The target is large ribosomal subunit protein uL3c (RPL3) from Bigelowiella natans.

Target sequence: AAAARASSSALVALPGGRMIEVPHMTKDYRDVKVCSRQRKWEIREHMRDPIKMGLMGTKAGMTTYYDDEGIAHPVTVIALEAGNVVTQVKTKETDGYDAVQLAYKETRDRTIPWPERQHLRKHGNVKAMKHLKEFKIADVSEFTPGQQLKAEELFEVGDLVDVSGTSSGKGFQGSIRRWGMKRGPMSHGSKSHRQHGSIGCSATPSRVYKGLKMAGRMGNERKTVKKLPVMMVNDEEKYIVVRGSVPGKKGTIVELRPTKIVGKHC

Starting antibody Fv, each chain numbered sequentially: VH: QVQLVQSGAEVKKPGASVKVSCKASGYTFTDYYMHWVRQAPGQGLEWMGYINPSGGYTKYNEKFKGKATMTSDTSASTAYMELSSLRSDDTAVYYCARGDLYEGYFDYWGQGTTVTVSS VL: DIVMTQSPSTLSASVGDRVTITCKASQSIDSYVAWYQQKPGKAPKLLISDASSLESGVPSRFSGSGSGTEFTLTISSLQPDDFATYFCQQYDESPYTFGQGTKLEIK

Co-folded model of the target and the binder:
């Protein structure tokens, strides 16, 4: 049955311009478990499972998977750029809590401040990396500074992951529109109409101050999309595929963590 | 005295693999990255990649990804590079070279290992 | 990838001459340039790092200069032992790349 769907695939560009061919998923995932009473109890017990290690990636793009019944399923390809190297390992004895720090996305030495470069040298002799993120996990004993994490050792097809990232930014458009877009340019009672959190400025061309004062970003906040099934893991070609969408646009750095809360399928 | 001693010359047929060794002495092996550089006959030098012996982190020149596999054995202070699916254009001298963490230049080189691939 | 272009490809000179080898990068690489000397059948030997920093044990007749995109290696008074091929190398970003080499021949 899997061979019948193998003829279709999609090309996705990874960061750095390398193209990969993501085969159409031929696994029949319609074999979704019916949620028995026993399954419901098992799911509740997993809400207390020890927190396991995750990793970081870069959103590379989305593609569509068509199952045997013709139903379209969106999937997101997450590239594994150079990195996912353990740096600092924290323990309750040394730091009061257990955590593993990961470094991700190798960069030029000069883009990283001296103190951070010394931190990386101290903790595993690690190359300069753009992103350092801490993962609080239950058991740090198997992680050592300088260790490179492999996605195939952390995740299997069918695992549920939570994917965190920064949502798409819209800039300062919203505040400016709210201040005057709907009022029209002919409003001469401008004090009451354009005052929102008064600045106290007396100069007429303080329009920039009012807009900046009222500016709120639409997007650009941390968001987590939970319970995404892992569809593929490929350490050789450096990608993970998850079902659904992840936060941000192409190129957004994301964090993949094993889902702590299970049971949505019931 | 810092010294990098490589394994001897190899003659291989197309499709075979070869594993070149580079034994380091005279310094703390895990304090420096080990790089591999190739030189085809009559040609210039090409950087192939590196390994951090502390933890095994590797980075490959995309040109050699899938061709070369770099490993190390810290207990033996030895770095290895395995070349798979050899072709005639893989005929070259392969050097190991030591580099500091933040420096991509190579202060000490192995003597080179000649790998010849002939049908 | 950053391309390093050396000139000349071959240089003939006499003992005592002052020679200059030029290396041009396809983009600005600050001072992240090293120079190597390679004699036939031998591994390359580091001469200069950071564009101008002379390595320990290298004779003072060797000097380097340049920044940005253009770099030079100068031998102030050529000796018979200086017959070799010279390479520049950038290490600003991966993949690290070498110039094609300059063969220095003694007349």
């Amino acid at each position: 049955a899997a061979a019948a769907r193998a003829s279709s695939s999609a090309l996705v560009a990874l960061p750095g311009g390398r193209m990969i061919e993501v085969p159409h998923m031929t696994k029949d995932y319609r074999d979704v478990k019916v949620c028995s009473r026993q399954r419901k109890w098992e799911i509740r017990e997993h809400m207390r499972d020890p927190i396991k290690m995750g990793l970081m990636g870069t959103k590379a793009g989305m593609t569509t998977y068509y199952d045997d019944e013709g139903i379209a399923h969106p999937v997101t390809v997450i590239a594994l750029e150079a990195g996912n190297v353990v740096t600092q390992v924290k323990t309750k004895e040394t730091d009061g809590y257990d955590a593993v720090q990961l470094a991700y996305k190798e960069t030029r030495d000069r883009t990283i401040p001296w103190p951070e470069r010394q931190h990386l040298r101290k903790h595993g002799n690690v190359k300069a990396m753009k992103h350092l993120k801490e993962f609080k996990i239950a058991d740090v004993s198997e992680f050592t500074p300088g260790q490179q994490l492999k996605a195939e050792e952390l995740f299997e097809v069918g695992d549920l992951v939570d994917v965190s990232g920064t949502s798409s930014g819209k800039g300062f458009q919203g505040s400016i529109r709210r201040w005057g877009m709907k009022r029209g340019p002919m409003s001469h009672g401008s004090k009451s109409h354009r005052q929102h959190g008064s600045i106290g400025c007396s100069a007429t061309p303080s329009r920039v101050y009012k807009g900046l004062k009222m500016a709120g970003r639409m997007g650009n906040e941390r968001k987590t999309v939970k319970k995404l099934p892992v569809m593929m893991v490929n350490d050789e070609e450096k990608y993970i595929v998850v079902r659904g969408s992840v936060p941000g646009k192409k190129g957004t750095i994301v964090e993949l963590r094993p889902t702590k809360i299970v049971g949505k399928h019931c | 005295q810092v010294q990098l001693v490589q394994s001897g010359a190899e003659v291989k047929k197309p499709g075979a693999s070869v594993k070149v060794s580079c034994k380091a002495s005279g310094y703390t092996f895990t304090d420096y990255y080990m790089h591999w550089v190739r030189q085809a006959p009559g040609q210039g030098l090409e950087w192939m990649g590196y390994i951090n012996p502390s933890g095994g982190y590797t980075k490959y020149n995309e040109k050699f990804k899938g061709k070369a596999t770099m490993t190390s054995d810290t207990s033996a202070s030895t770095a290895y590079m395995e070349l798979s699916s050899l072709r005639s254009d893989d005929t070259a001298v392969y050097y190991c070279a030591r580099g500091d963490l933040y420096e991509g230049y190579f202060d000490y080189w192995g003597q080179g290992t000649t790998v010849t691939v002939s049908s | 990838d950053i391309v390093m272009t050396q000139s000349p490809s071959t240089l003939s000179a006499s003992v005592g001459d002052r020679v200059t080898i030029t290396c041009k990068a396809s983009q600005s690489i600050d001072s992240y340039v090293a120079w190597y000397q390679q004699k036939p059948g031998k591994a390359p030997k580091l001469l200069i790092s950071d564009a101008s920093s002379l390595e320990s044990g290298v004779p003072s007749r060797f000097s380097g200069s340049g920044s940005g995109t253009e770099f030079t290696l100068t031998i102030s008074s050529l000796q018979p032992d200086d017959f070799a091929t010279y390479f520049c190398q950038q290490y600003d970003e991966s993949p690290y790349t070498f110039g094609q080499g300059t063969k220095l021949e003694i007349k």

Nothing was tested at the bench: all structures and binding effects are computed predictions.

## Mutant 1

VH Leu101→Ile + VL Glu55→Gln. The CDR-H3 leucine rests against target Arg121, Asn125, Val126 and Lys127; the CDR-L2 glutamate has no stable contact. Predicted binding is essentially unchanged, so the starting design stays. Isoleucine gives up Arg121 but keeps the other contacts, suggesting that a similar hydrophobic group suffices.

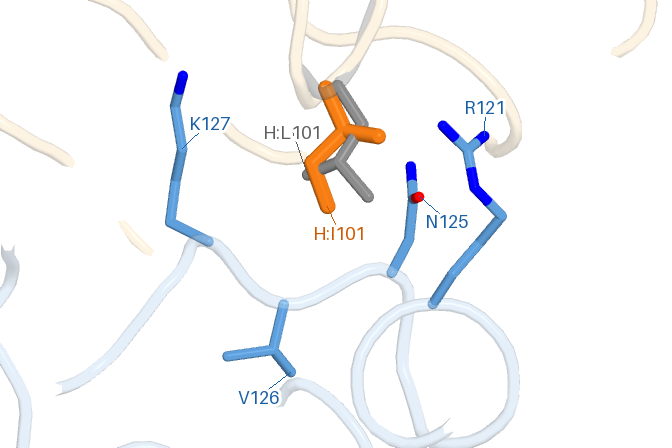
VH Leu101→Ile (old side chain gray, new orange) with target Arg121, Asn125, Val126 and Lys127 (blue). Throughout, dashed lines are the polar contacts of just the one model drawn; the discussion ignores those that don't recur across predictions.

## Mutant 2

VH Leu101→Tyr + VL Glu55→Gln replaces the same two residues. The result is a large predicted loss, and the pair is dropped. Tyrosine packs only against target Arg121 and loses leucine's backbone hydrogen bond to Lys127. Since VL Gln55 was tolerated before, tyrosine is the likely cause.

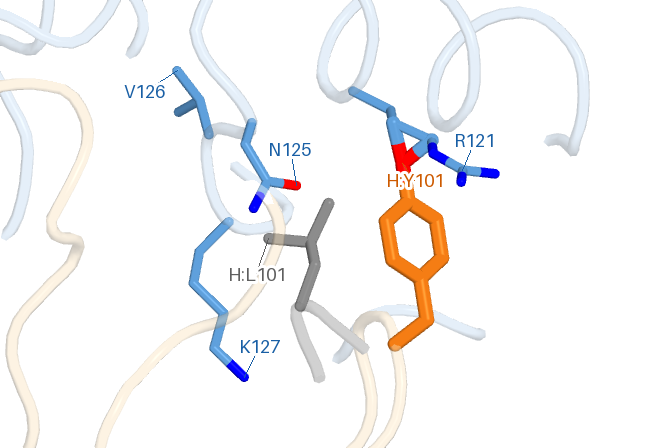
VH Leu101→Tyr with target Arg121, Asn125, Val126 and Lys127.

## Mutant 3

VL Glu55→Gln + VL Ser94→Arg. Neither old residue holds the target steadily. This mutant is probably inferior by the score and is set aside. In CDR-L3, arginine gains a salt bridge to target Glu106 and a hydrogen bond to the Thr107 backbone, but repulsion from target Lys127 may outweigh them.

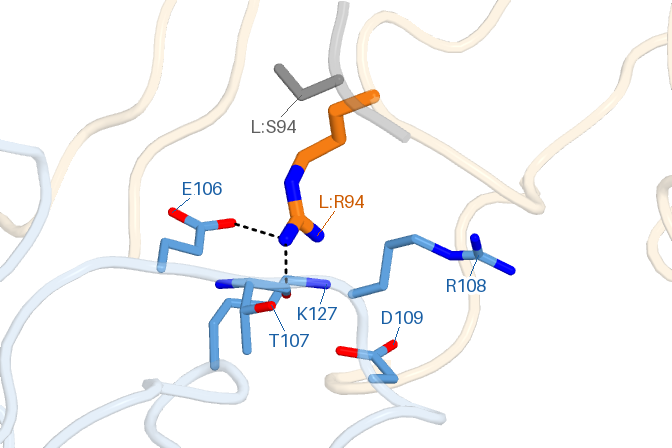
VL Ser94→Arg with target Glu106, Thr107 and Lys127.

## Mutant 4

VH Glu103→Ser + VL Ser28→Asp. These CDR-H3 and CDR-L1 residues graze target Asp109 and Arg110, respectively. The pair is predicted to improve binding, giving a new best design so far. Both contacts remain marginal. Removing negative charge near an aspartate and adding it near an arginine may help, though neither change is isolated.

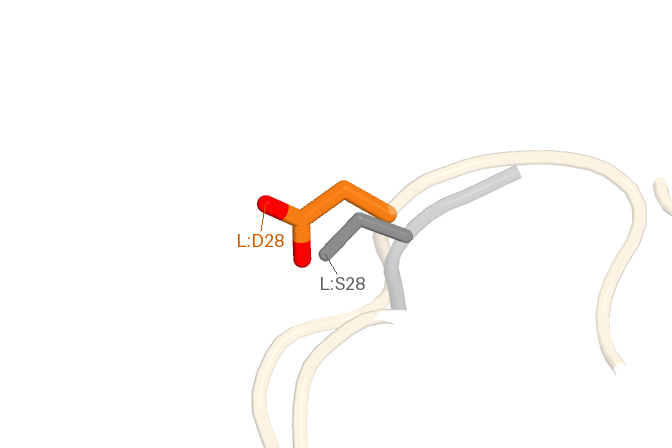
VL Ser28→Asp, with no target residue near enough to draw.

## Mutant 5

VH Tyr102→Asn + VL Ile29→Gln. The CDR-H3 tyrosine lies against target Asp109, Arg117, Arg121, Lys127 and Ala128 and hydrogen-bonds to the target backbone; the CDR-L1 isoleucine skims Arg110. This mutant is expected to be a much weaker binder and is discarded. It cannot be reliably placed on the target. Losing the broad aromatic ring is a plausible cause, although glutamine could also disturb CDR-L1.

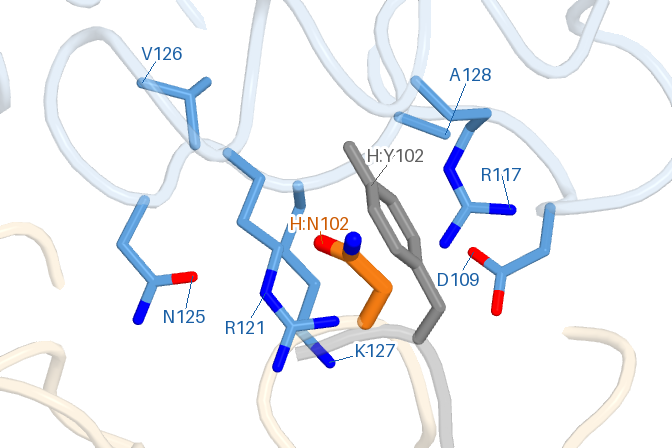
VH Tyr102→Asn with target Asp109, Arg117, Arg121 and Lys127.

## Mutant 6

VH Ser54→Thr + VH Asp100→Glu + VH Ser103→Glu + VL Asp28→Ser + VL Glu55→Gln. In CDR-H2, Ser54 brushes target Gly124, Pro145 and Gly146; in CDR-H3, Asp100 pairs with target Arg121. The changes at VH 103 and VL 28 undo mutant 4.

Together they bring a predicted gain, and all are carried forward. VH Thr54 packs against target Gly124, perhaps through its added methyl group, while VH Glu100 preserves the salt bridge. No single change can be credited.

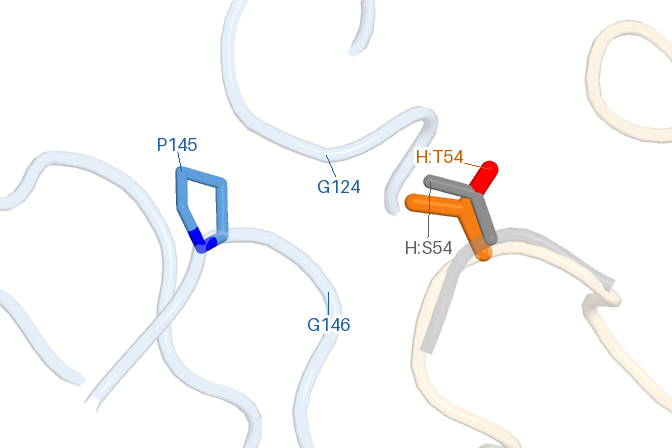
VH Ser54→Thr with target Gly124, Pro145 and Gly146.

## Mutant 7

VH Thr58→Glu + VL Ser94→Thr. The CDR-H2 threonine hydrogen-bonds through its backbone to target Gln148; the serine has no lasting partner. By the score, this ties with the best design so far, which stays. The bond to Gln148 is lost, but VH Gly55 forms another, possibly compensating. VL Thr94 hardly reaches target Glu106.

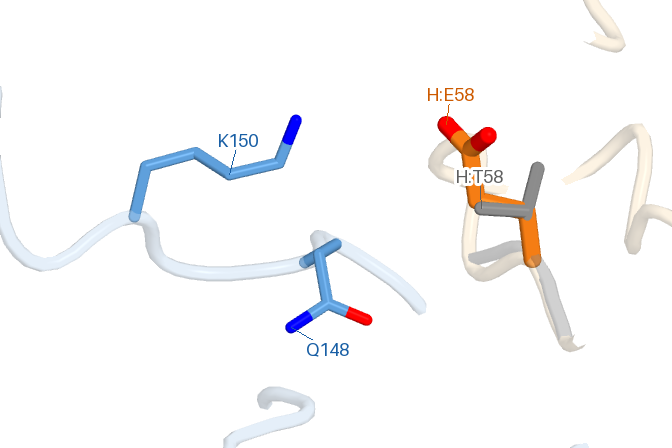
VH Thr58→Glu with target Gln148 and Lys150.

## Mutant 8

VH Thr58→Glu now comes alone, again replacing a partner of target Gln148. Predicted binding holds level, and the change is not adopted. VH Gly55 again bonds to Gln148, backbone to backbone, so the side chain at VH 58 seems to matter little.

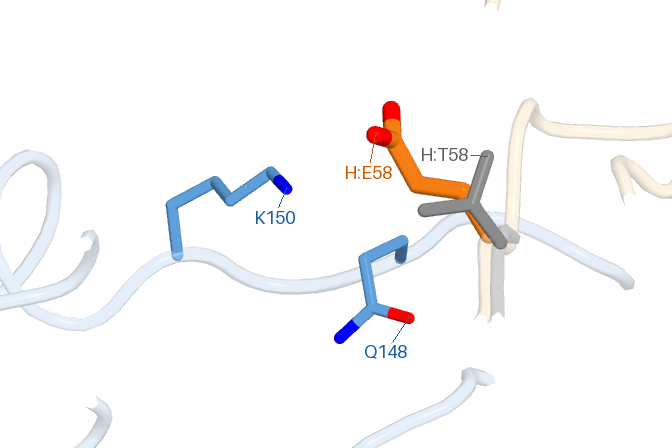
VH Thr58→Glu beside target Gln148 and Lys150.

## Mutant 9

VH Thr58→Glu + VH Tyr102→Trp + VH Glu103→Ser. On the target, the old residues respectively bond to Gln148, cover the patch around Arg117 and graze Asp109. Neither gain nor loss is predicted, and nothing is kept. Tryptophan retains packing against target Asp109, Arg117 and Arg121 without tyrosine's hydrogen bonds, suggesting that the aromatic surface matters most.

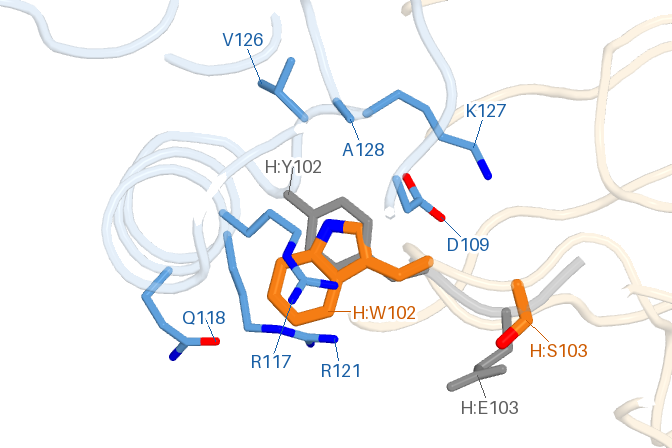
VH Tyr102→Trp + VH Glu103→Ser with target Asp109, Arg117, Arg121 and Lys127.

## Mutant 10

VH Tyr102→Trp alone replaces the residue that hydrogen-bonds to the backbones of target Arg117 and Val126. Binding is expected to be comparable, so tyrosine stays. Those bonds disappear, as do VL salt bridges to target Arg110, yet most ring packing survives. New contacts elsewhere, including VH Thr30 with target Asn125, may offset the losses.

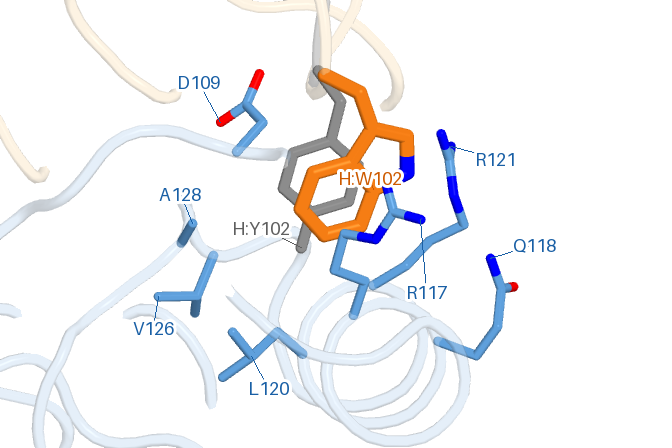
VH Tyr102→Trp with target Asp109, Arg117, Arg121 and Ala128.

## Mutant 11

VH Thr58→Glu + VH Lys65→Arg + VH Glu103→Thr + VL Ser28→Asp. The framework lysine only brushes target Glu236 and Lys238. The old threonine bonds to target Gln148, the glutamate skims Asp109, and the serine lacks a steady contact.

This mutant is superior by the score and becomes the best design so far. VH Arg65 forms a salt bridge with target Glu237, hydrogen-bonds to the Glu236 backbone and lies against Arg18 despite their like charges. Its broad guanidinium group may explain the gain, but the accompanying charge changes could contribute.

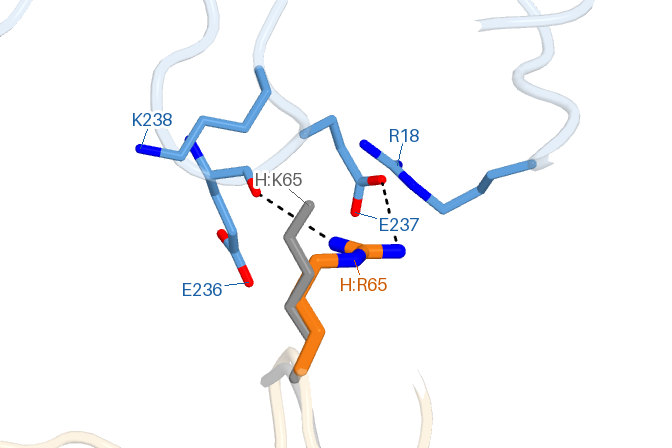
VH Lys65→Arg with target Arg18, Glu236, Glu237 and Lys238.

## Mutant 12

VH Tyr50→Gln + VH Leu101→Gln. Both old residues press against target Lys127, and the CDR-H2 tyrosine also hydrogen-bonds to target Glu106. The pair is predicted to impair binding severely and is rejected. No dependable bound structure emerges. Flexible, polar glutamines probably cannot replace the lost nonpolar surface, although their separate effects are unknown.

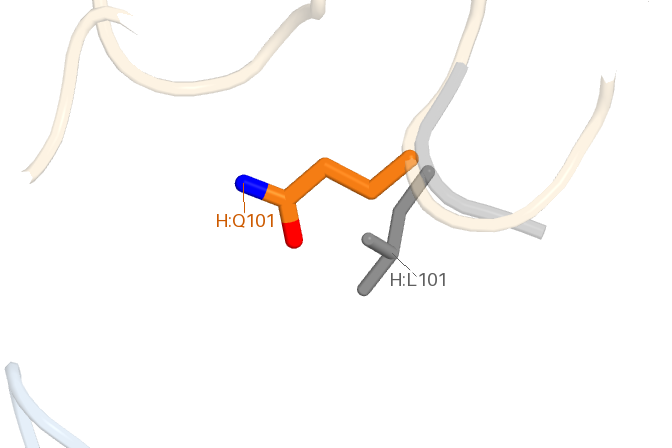
VH Leu101→Gln, with the old binder overlaid on the new pose and no target residue near enough to draw.

## Mutant 13

VH Glu100→Asp + VH Tyr102→Trp + VH Thr103→Ser. These CDR-H3 residues respectively pair with target Arg121, cover the Arg117 patch and graze Asp109. The predicted effect is neutral, leaving the best design so far in place. Aspartate keeps the salt bridge, so either acid seems adequate. Tryptophan adds packing against target Trp114 and Gln118, perhaps balancing the tyrosine contacts it loses.

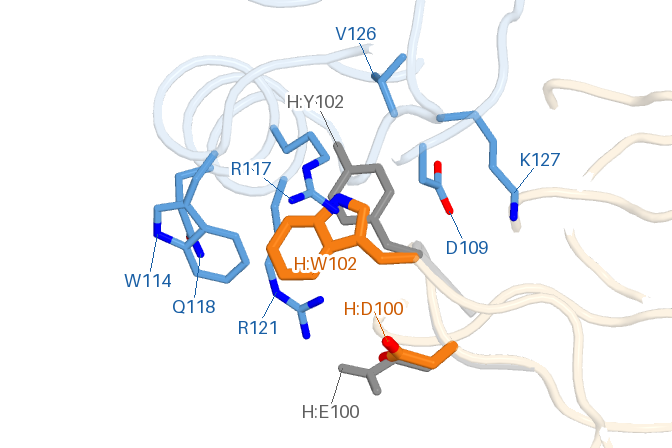
VH Tyr102→Trp + VH Glu100→Asp with target Trp114, Arg117, Gln118 and Arg121.

## Mutant 14

VH Leu101→Trp enlarges the residue facing target Arg121 and Asn125 through Lys127. The mutant is about equal by the score, and leucine is retained. Tryptophan leaves target Val126 and Lys127 but reaches Arg117, while the VH Thr103 backbone bonds to Lys127. Size alone therefore cannot explain tyrosine's predicted loss here; tryptophan may simply recover more contact.

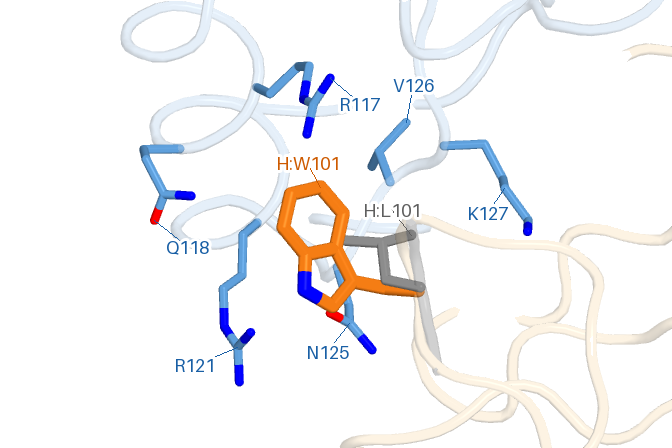
VH Leu101→Trp with target Arg117, Arg121, Asn125 and Lys127.

## What the predictions favor

The overall best is mutant 11, expected to be a much stronger binder than the start. It carries VH Ser54→Thr + Thr58→Glu + Lys65→Arg + Asp100→Glu + Glu103→Thr, and VL Ser28→Asp + Glu55→Gln.

Final sequence: VH: QVQLVQSGAEVKKPGASVKVSCKASGYTFTDYYMHWVRQAPGQGLEWMGYINPTGGYEKYNEKFRGKATMTSDTSASTAYMELSSLRSDDTAVYYCARGELYTGYFDYWGQGTTVTVSS VL: DIVMTQSPSTLSASVGDRVTITCKASQDIDSYVAWYQQKPGKAPKLLISDASSLQSGVPSRFSGSGSGTEFTLTISSLQPDDFATYFCQQYDESPYTFGQGTKLEIK

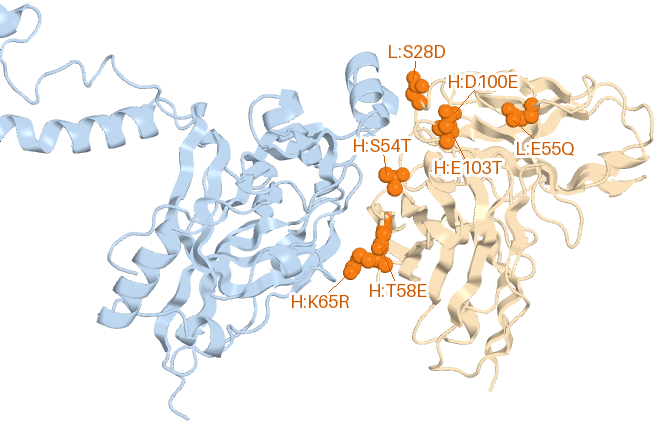
The final complex, with the target pale blue, the binder pale orange and side chains differing from the start as orange spheres.

The modelled interface centers on the target loop from Gly124 to Met129 and nearby Glu106, held by VH Tyr33, Tyr50, Asn52 and Tyr57 together with CDR-H3. The predictions favor leucine, isoleucine or tryptophan at VH 101, and tyrosine or tryptophan at VH 102. Acids suit the target's arginines: VH 100 faces Arg121, while VL Asp30 and Asp92 face the Arg108/Arg110 patch. VH Thr54 and Arg65 add peripheral contacts, though their support comes only from combined changes.

The predictions argue against tyrosine at VH 101, probably against arginine at VL 94, and against combinations that replace the central aromatic or hydrophobic residues with polar amides.